A nanobody interface, substitution by substitution

The starting design is a nanobody directed at a type I restriction enzyme R protein N-terminal domain-containing protein from Candidatus Levybacteria.

Target: MTSREITREGPTDITDIQGIAEQQFFLLLKAKLPQRTTVDYESQIFRSSNGGGRIEATVPDFIITKPNGVKIAIEITTENQNGTDPKEKQKRVMRTVAPELRYVVLYRENLMAIQRRHPEFNFFNGKKIKK

Starting design: QVQLQESGGGLVQPGGSLRLSCAASGRIFDDDPVSWFRQAPGKEREFVAVAIGILGLTFYADSVQGRFTVSRDDAKNTVYLQMNSLKPEDTAVYYCAIQKNGVRAPSGTYWGQGTQVTVSS

In silico complex, binder last:
């Protein structure tokens, strides 16, 4: 059993983004991607059965729609990788439910490298942006 | 699973150019972030570049911005680092690294063995 459900509607307001790293990454996407690119926060739930009757679900942090209509799902994490992939379940669900949708996970070391080059984005020690 | 082999290093004069290659035994996808690092003797491994191909975004260390360029050839399953206007301080062993979208072993990053770049008169 697989499904895709929309969880948020309308343009993303940065103050609706729950995590600091996610807010900062949203700012990065808006600053670096082409103007007509759409960035939607937690806009879709993906649900899959794992073969034992158990439902697994994930909500990617962002769905990006390029001007040509191509969609990409983005997940970011600041979690330390201690011998396991903290996003393994999410990858499994996405591979099962939406194999045609490109799904990119950016891990802590990727965010650290980005922040080193672009210190204006503070994924780890920033302040949450509020209304 | 994925084995990486860097090549293209060597001895070059200041102001010269080199192109490093990173050949993978397994398929590299646009959604696999690709990074380059370097390490000079007695120093910590230093970030050089990261490419997120699916987004068309590449980030470079300040020390190499404008001089180094990451590219890829999907037909050859190879990533390149074009290094121009080389300086003695670019002397290091260069490594490519790939964060595979899958099971990590042990950190989810696969490293090559490195290729030596020496910039000297």
């Amino acid at each position: 059993m697989t499904s895709r459900e929309i969880t948020r509607e309308g343009p993303t307001d940065i103050t609706d983004i729950q995590g600091i790293a996610e807010q900062q990454f949203f700012l990065l996407l808006k600053a670096k991607l082409p103007q007509r690119t759409t960035v939607d926060y937690e806009s879709q739930i993906f649900r899959s059965s794992n073969g034992g009757g158990r439902i697994e679900a994930t909500v990617p942090d962002f769905i990006i729609t390029k001007p040509n209509g191509v969609k990409i799902a983005i997940e970011i994490t600041t979690e330390n990788q201690n011998g396991t992939d903290p996003k393994e379940k999410q990858k499994r669900v996405m591979r099962t439910v939406a194999p045609e949708l490109r799904y990119v996970v950016l891990y802590r070391e990727n965010l650290m490298a980005i922040q080193r080059r672009h210190p204006e984005f503070n994924f780890f020690n920033g302040k949450k942006i509020k209304k | 699973q994925v084995q990486l082999q860097e090549s293209g290093g060597g001895l070059v004069q200041p102001g010269g150019s080199l192109r490093l290659s990173c050949a993978a035994s397994g398929r590299i996808f646009d959604d696999d972030p690709v990074s380059w690092f370097r390490q000079a003797p007695g120093k910590e491994r230093e970030f050089v570049a990261v490419a997120i191909g699916i987004l068309g975004l590449t980030f470079y260390a300040d020390s190499v911005q404008g001089r180094f360029t990451v590219s890829r050839d999907d037909a050859k399953n190879t990533v390149y680092l074009q290094m121009n206007s080389l300086k003695p301080e670019d002397t290091a062993v260069y490594y490519c690294a790939i964060q595979k979208n899958g099971v990590r072993a042990p950190s989810g990053t696969y490293w090559g063995q490195g290729t030596q770049v020496t910039v000297s008169s």

Numbering runs sequentially along each chain, without an antibody scheme. Every structure and outcome here is computed, with no affinity measurement behind it.

The binder's CDR2 loop supplies most of the hydrophobic contact. Its Ile52 rests on target Leu106, Ile54 on Ile72 and Arg102, Leu55 on Ile74, Leu57 on Leu33, and Phe59 on Leu28, Ile114 and His118. In the binder's framework, Asp62 forms a salt bridge and Gln65 a hydrogen bond with target Arg117. From CDR3, Gln99 meets target Tyr107, and Asn101 hydrogen-bonds to the backbone of target Tyr103. All substitutions are in the binder.

1. Q: Suppose we swap in L57V + G102V + S107Y. Would that upgrade predicted binding? A: No, it is a downgrade. Binder Leu57 originally touches target Leu33, while the other two positions have no steady partner. The mutant cannot be placed reliably on the target, and no one substitution can be blamed. We keep the starting design.

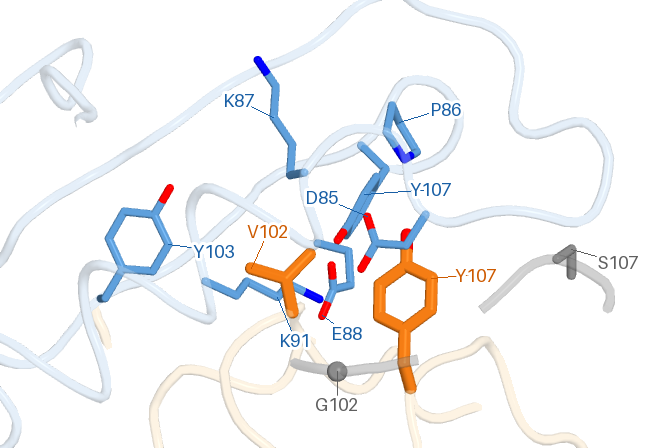
S107Y and G102V, overlaid on the earlier pose near target Asp85, Lys91 and Tyr103, with old side chains gray, new ones orange and target residues blue. These views use one predicted model apiece and draw its polar contacts as dashes; the text goes by what most predictions agree on, which may be fewer bonds.

2. Q: Does D31M + P33I + V103P compromise predicted binding relative to the starting design? A: No, it is a large improvement. In CDR1, Asp31 and Pro33 only graze the target, whereas Met31 lies against target Arg102 and Ile33 against Val104 and Leu106. Binder Val103 has no steady contact, but Pro103 settles against target Met94, Arg95 and Pro99. Added nonpolar contact probably helps, though the credit belongs to the group. This becomes the best design so far.

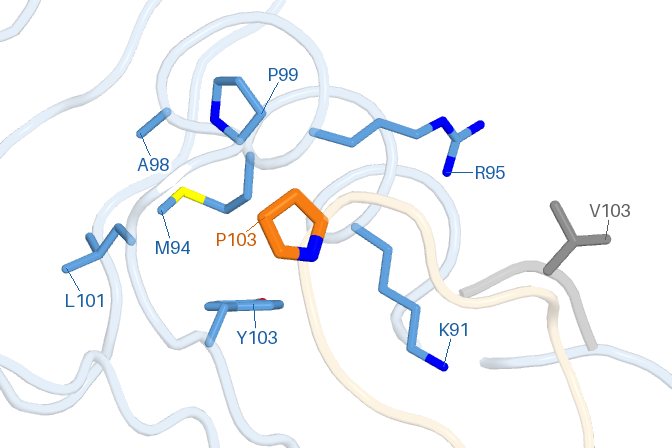
V103P near target Met94, Arg95 and Pro99, with the old binder overlaid on the new pose.

3. Q: Is G102V bad news for predicted binding? A: Yes, binding suffers. Binder Gly102 brushes target Tyr103, and valine loses even that, although binder Ser107 gains contact with target Lys91. The loop may need glycine's small size or backbone freedom. We keep glycine.

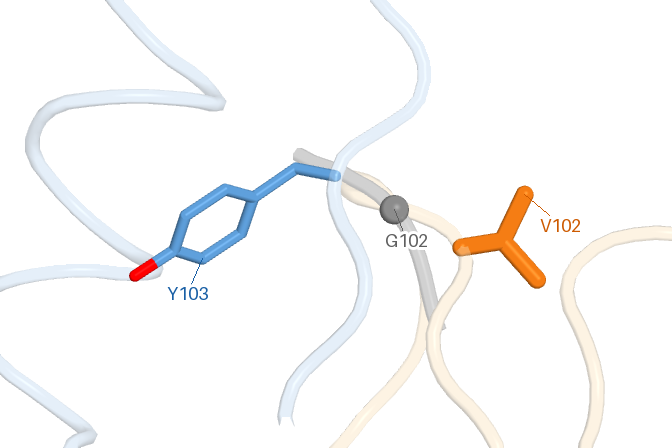
G102V beside target Tyr103.

4. Q: May I ask whether F29S loosens the binder's modelled hold? A: No, the hold becomes firmer. Neither residue at this CDR1 position steadily touches the target. Binder Ser107 gains a hydrogen bond to target Asp85, so the benefit may be indirect. We carry F29S forward.

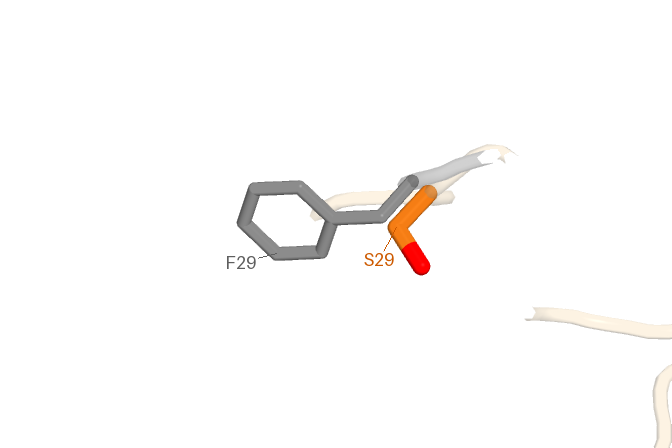
F29S, with no target residue close enough to draw.

5. Q: Would F59W be preferred over the best design so far for engaging the target? A: No, the reference is predicted to bind better. Binder Phe59 sits against target Ile114 and His118. Tryptophan keeps both, reaches Arg117 and hydrogen-bonds to His118, but binder Ile54 loses target Val104. Perhaps the larger ring shifts CDR2 at a cost. Phenylalanine stays.

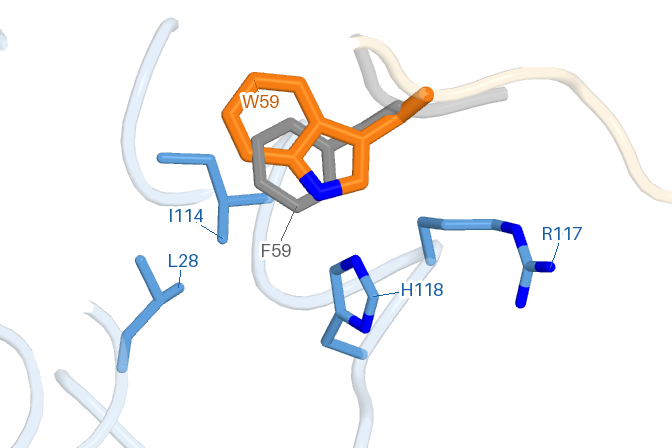
F59W among target Leu28, Ile114, Arg117 and His118.

6. Q: Does L57I outperform the best design so far at predicted binding? A: No, it underperforms. Both isomers touch target Lys32 and Leu33. Elsewhere, binder Phe59 and Tyr60 gain contacts, while binder Ser107 loses a hydrogen bond to target Glu88. The contacts offer no clear explanation, though branching next to the backbone may fit poorly here. We keep leucine.

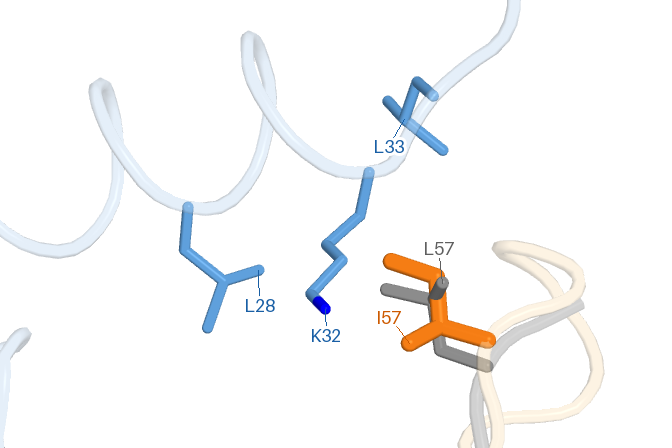
L57I beside target Leu28, Lys32 and Leu33.

7. Q: Suppose we introduce L55M + F59Y + T109K. Would predicted binding get an upgrade? A: No, a downgrade. Binder position 55 moves from target Ile74 to Phe25 and Leu28, and position 59 trades Ile114 and His118 for Ala113 and Arg117. Binder Thr109 only skims target Gln81, whereas lysine forms a salt bridge with target Glu109. That bridge apparently cannot offset the rearranged hydrophobic contacts, including binder Ile33's loss of target Leu106. None of the three is kept.

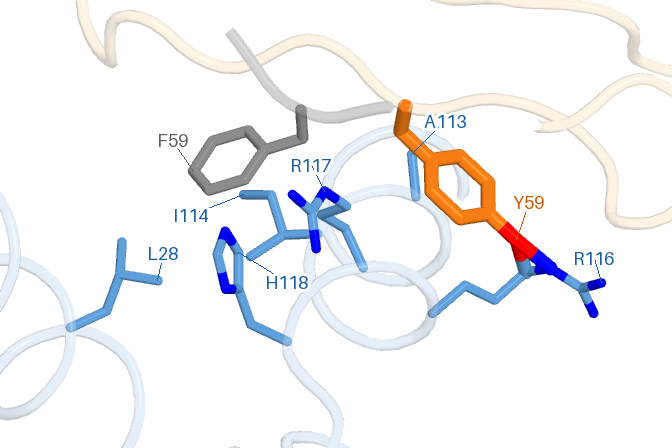
F59Y near target Ala113, Ile114, Arg117 and His118.

8. Q: Does L55Q compromise predicted binding? A: Yes, severely. Binder Leu55 rests on target Ile74, and with glutamine no dependable pose emerges. A polar amide is probably ill suited to this hydrophobic patch, which offers little in exchange for the water it must shed. Leucine stays.

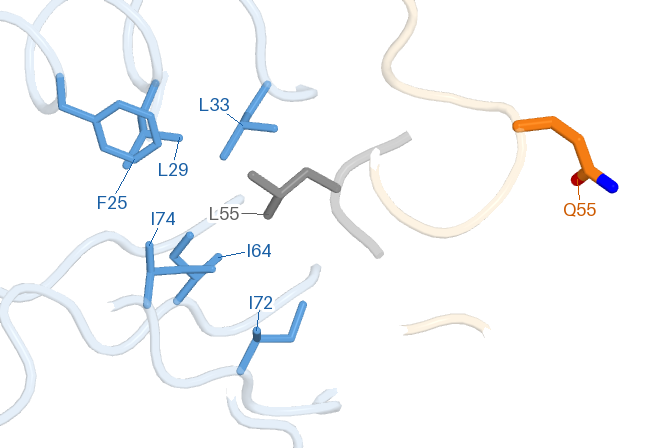
L55Q overlaid on the earlier pose near target Phe25, Leu29, Leu33 and Ile74.

9. Q: Is P103S bad news for predicted binding? A: Yes, binding suffers greatly. Binder Pro103 nestles against target Arg95 and Pro99 and makes a backbone hydrogen bond to Arg95. The serine mutant has no trustworthy placement. Serine offers less nonpolar surface and less backbone restraint, and either loss could matter. We keep proline.

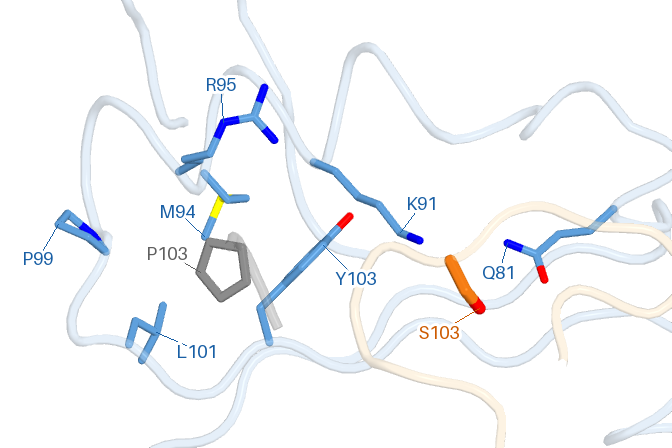
P103S overlaid on the earlier pose near target Met94, Arg95 and Pro99.

10. Q: If I may ask, does L57M reduce the modelled hold on the target? A: No, the hold is about the same. Like leucine, methionine touches target Lys32 and Leu33. Neither branches next to the backbone, which may explain why methionine is tolerated better than isoleucine. With no gain, we keep leucine.

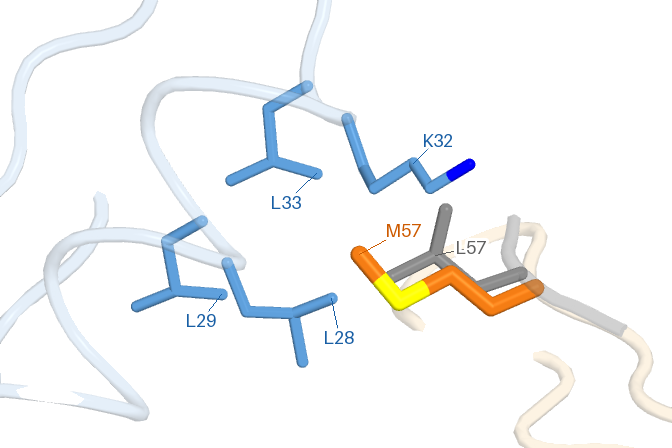
L57M beside target Leu28, Leu29, Lys32 and Leu33.

11. Q: Would D30Q + F59W + G102S be preferred for engaging the target? A: No, the best design so far is predicted to bind far better. There, binder Asp30 forms a salt bridge with target Arg102, Phe59 meets target Ile114 and His118, and Gly102 shares a backbone hydrogen bond with target Tyr103. The mutant's position is too uncertain to read contacts from. F59W already hurts alone, and removing Asp30's charge may add to the cost. We discard all three.

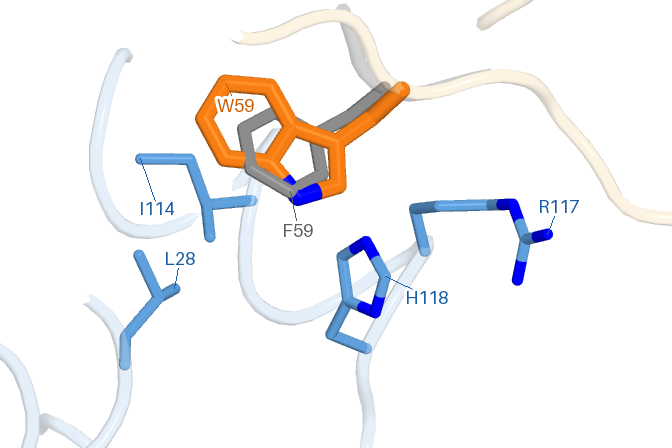
F59W near target Leu28, Ile114, Arg117 and His118.

12. Q: Does G53L outperform the best design so far at predicted binding? A: Yes, by a wide margin. Neither residue at this CDR2 position has a steady target partner. Elsewhere, binder Met31 gains target Tyr103, Phe59 gains Leu28 and Pro103 gains Lys91, while binder Gln99 loses target Val105 and Tyr107, and Ser107 loses Asp85. Leucine may brace the loops in a better arrangement, though the contacts alone do not establish this. We carry G53L forward.

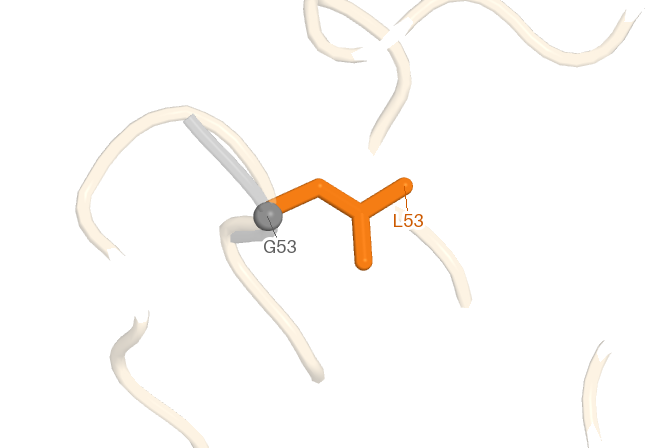
G53L, with no target residue near enough to draw.

13. Q: Suppose we swap in D30E + F59Y + G108Y. Would that upgrade predicted binding? A: No, it is a steep downgrade. Binder Glu30 preserves the salt bridge to target Arg102, but Tyr59 exchanges target Leu28 for Arg117. Binder Gly108's backbone hydrogen bond to target Gln81 dwindles to a glancing touch with tyrosine. Either loss could contribute, and we keep none of these substitutions.

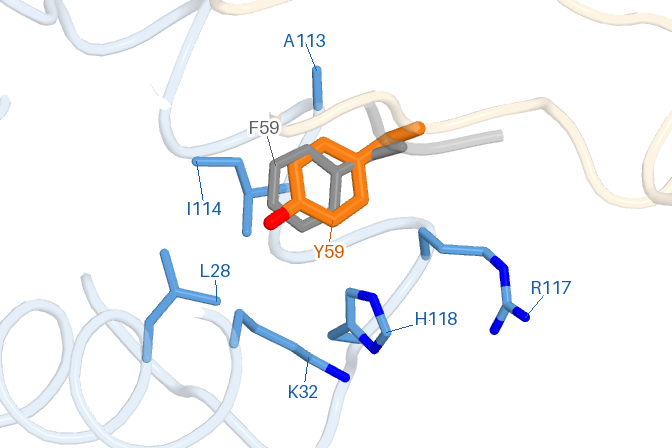
F59Y near target Leu28, Ile114, Arg117 and His118.

14. Q: Does G102R compromise predicted binding? A: Yes, heavily. Binder Gly102 lightly touches target Lys91 and Tyr103, while arginine finds no steady partner. Binder Met31 and Pro103 also lose target Tyr103, and binder Arg104 loses target Arg95. As with valine, a side chain here seems to disturb the loop, and positive charge near target Arg95 may make matters worse. Glycine stays.

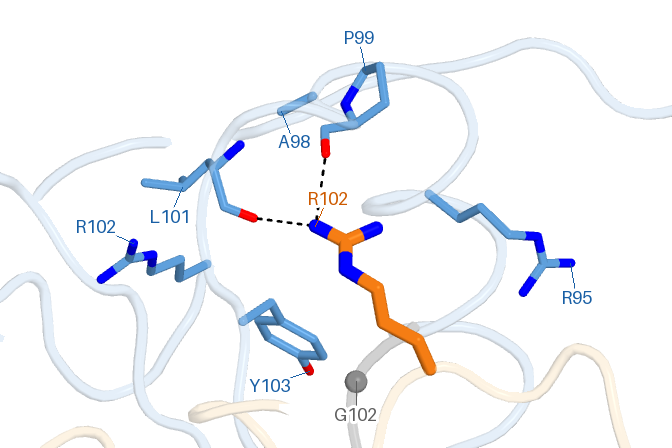
G102R near target Arg95, Pro99, Arg102 and Tyr103.

15. Q: Is P103F bad news for predicted binding? A: Yes, binding suffers. Phenylalanine keeps proline's contact with target Arg95 and Tyr103 and adds Met94 and Pro99, but gives up Lys91 and the backbone hydrogen bond to Arg95. Binder Met31, Arg104 and Ser107 lose contacts too. The aromatic ring may be too bulky for the loop to seat properly, so we keep proline.

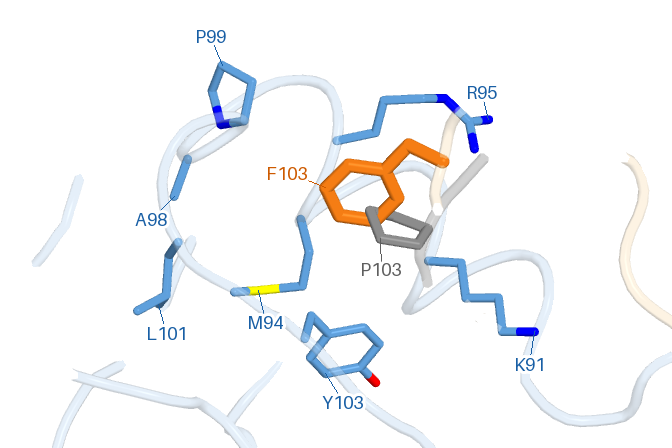
P103F among target Lys91, Met94, Arg95, Pro99 and Tyr103.

16. Q: May I ask whether I54T + L55V + L57M weakens the modelled hold? A: Yes, the hold is much reduced. Binder Thr54 keeps isoleucine's partners, position 55 shifts from target Leu33 to Ile72, and position 57 trades Lys32 for Leu29. Binder Met31 loses target Arg102, Tyr103 and Val104. Since L57M alone is neutral in an earlier design, suspicion falls on the reduced hydrophobic bulk at 54 and 55, without proof. The mutant is dropped.

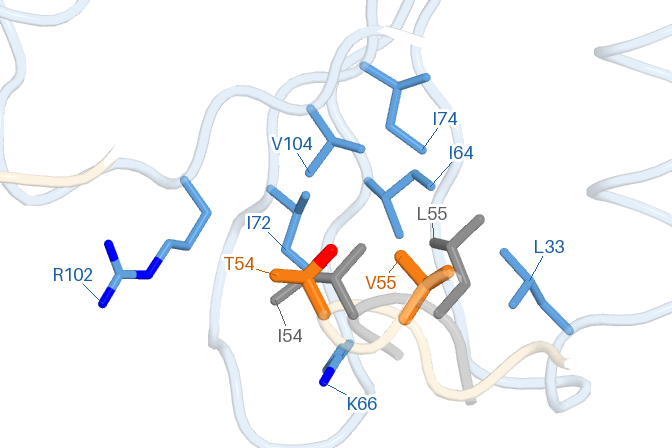
I54T and L55V near target Leu33, Lys66, Ile72, Ile74 and Val104.

17. Q: Would D30W be preferred for engaging the target? A: No, the best design so far is predicted to bind far better. Tryptophan lies against target Arg102 but cannot reproduce binder Asp30's salt bridge. New contacts from binder Phe59 to target Arg117 and binder Pro103 to target Met94 do not compensate. The charge pairing appears valuable, and aspartate stays.

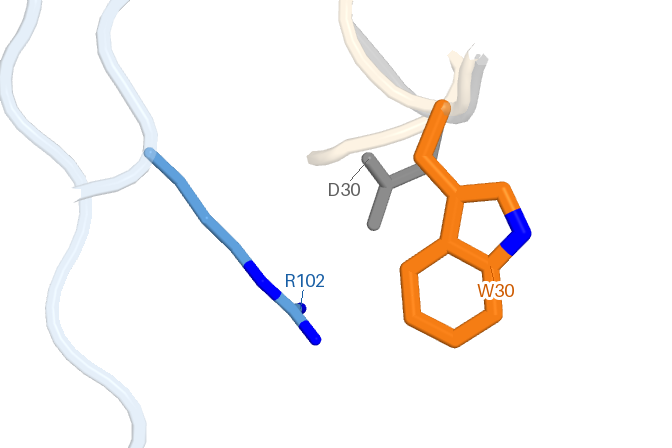
D30W beside target Arg102.

18. Q: Does M31D + P103L + R104S outperform the best design so far at predicted binding? A: No, they perform about alike. Binder Asp31 gives up methionine's contact with target Tyr103 but forms a salt bridge with Arg102. Binder Leu103 keeps proline's partners, including the backbone hydrogen bond, and adds target Met94, while Ser104 loses arginine's contact with target Arg95. Elsewhere CDR2 gains contacts and CDR3 loses some. The effects may cancel, and the mutant is not adopted.

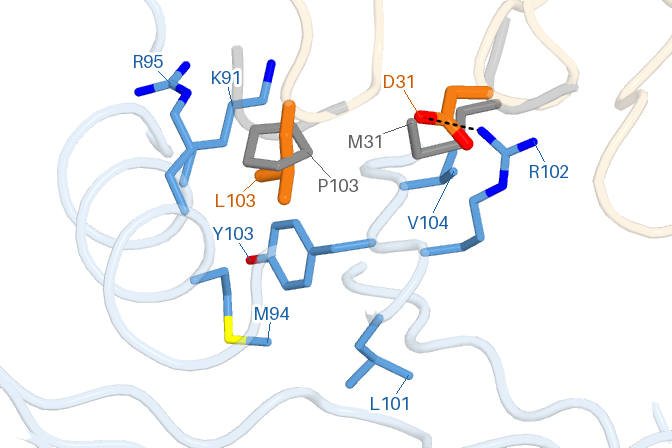
P103L and M31D near target Lys91, Met94, Arg95, Arg102 and Val104.

The best design overall is mutant 12, carrying F29S + D31M + P33I + G53L + V103P. It is predicted to bind far better than the starting design, and its interface is modelled with confidence.

Final design: QVQLQESGGGLVQPGGSLRLSCAASGRISDMDIVSWFRQAPGKEREFVAVAILILGLTFYADSVQGRFTVSRDDAKNTVYLQMNSLKPEDTAVYYCAIQKNGPRAPSGTYWGQGTQVTVSS

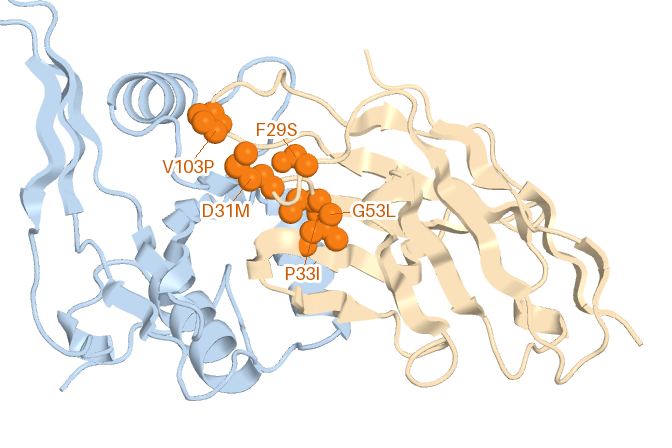
The whole final complex, with the target pale blue, the binder pale orange and side chains that differ from the start as orange spheres.

What does this target want from a binder? The predictions favor well-fitted nonpolar side chains across its hydrophobic face: binder Ile33 and Ile52 on target Leu106, Ile54 on Ile72 and Val104, Leu55 and Leu57 around Leu33, and Phe59 on Leu28, Ile114 and His118. They favor acidic partners for the target's arginines, especially binder Asp30 for Arg102. Binder Asp62 pairs with target Arg117, although it is never varied.

In CDR3, the predictions favor glycine at 102 and a modestly sized nonpolar residue at 103 that preserves the backbone hydrogen bond to target Arg95. Proline serves, and leucine is tolerated in one combination. Binder Ser29 and Leu53 are favored even without steady target contact.

The substitutions to avoid, by these predictions, are glutamine at binder position 55, isoleucine at 57, tryptophan at 30 or 59, valine or arginine at 102, and serine or phenylalanine at 103. An added contact is a poor guide by itself, because the rest of the interface may pay for it.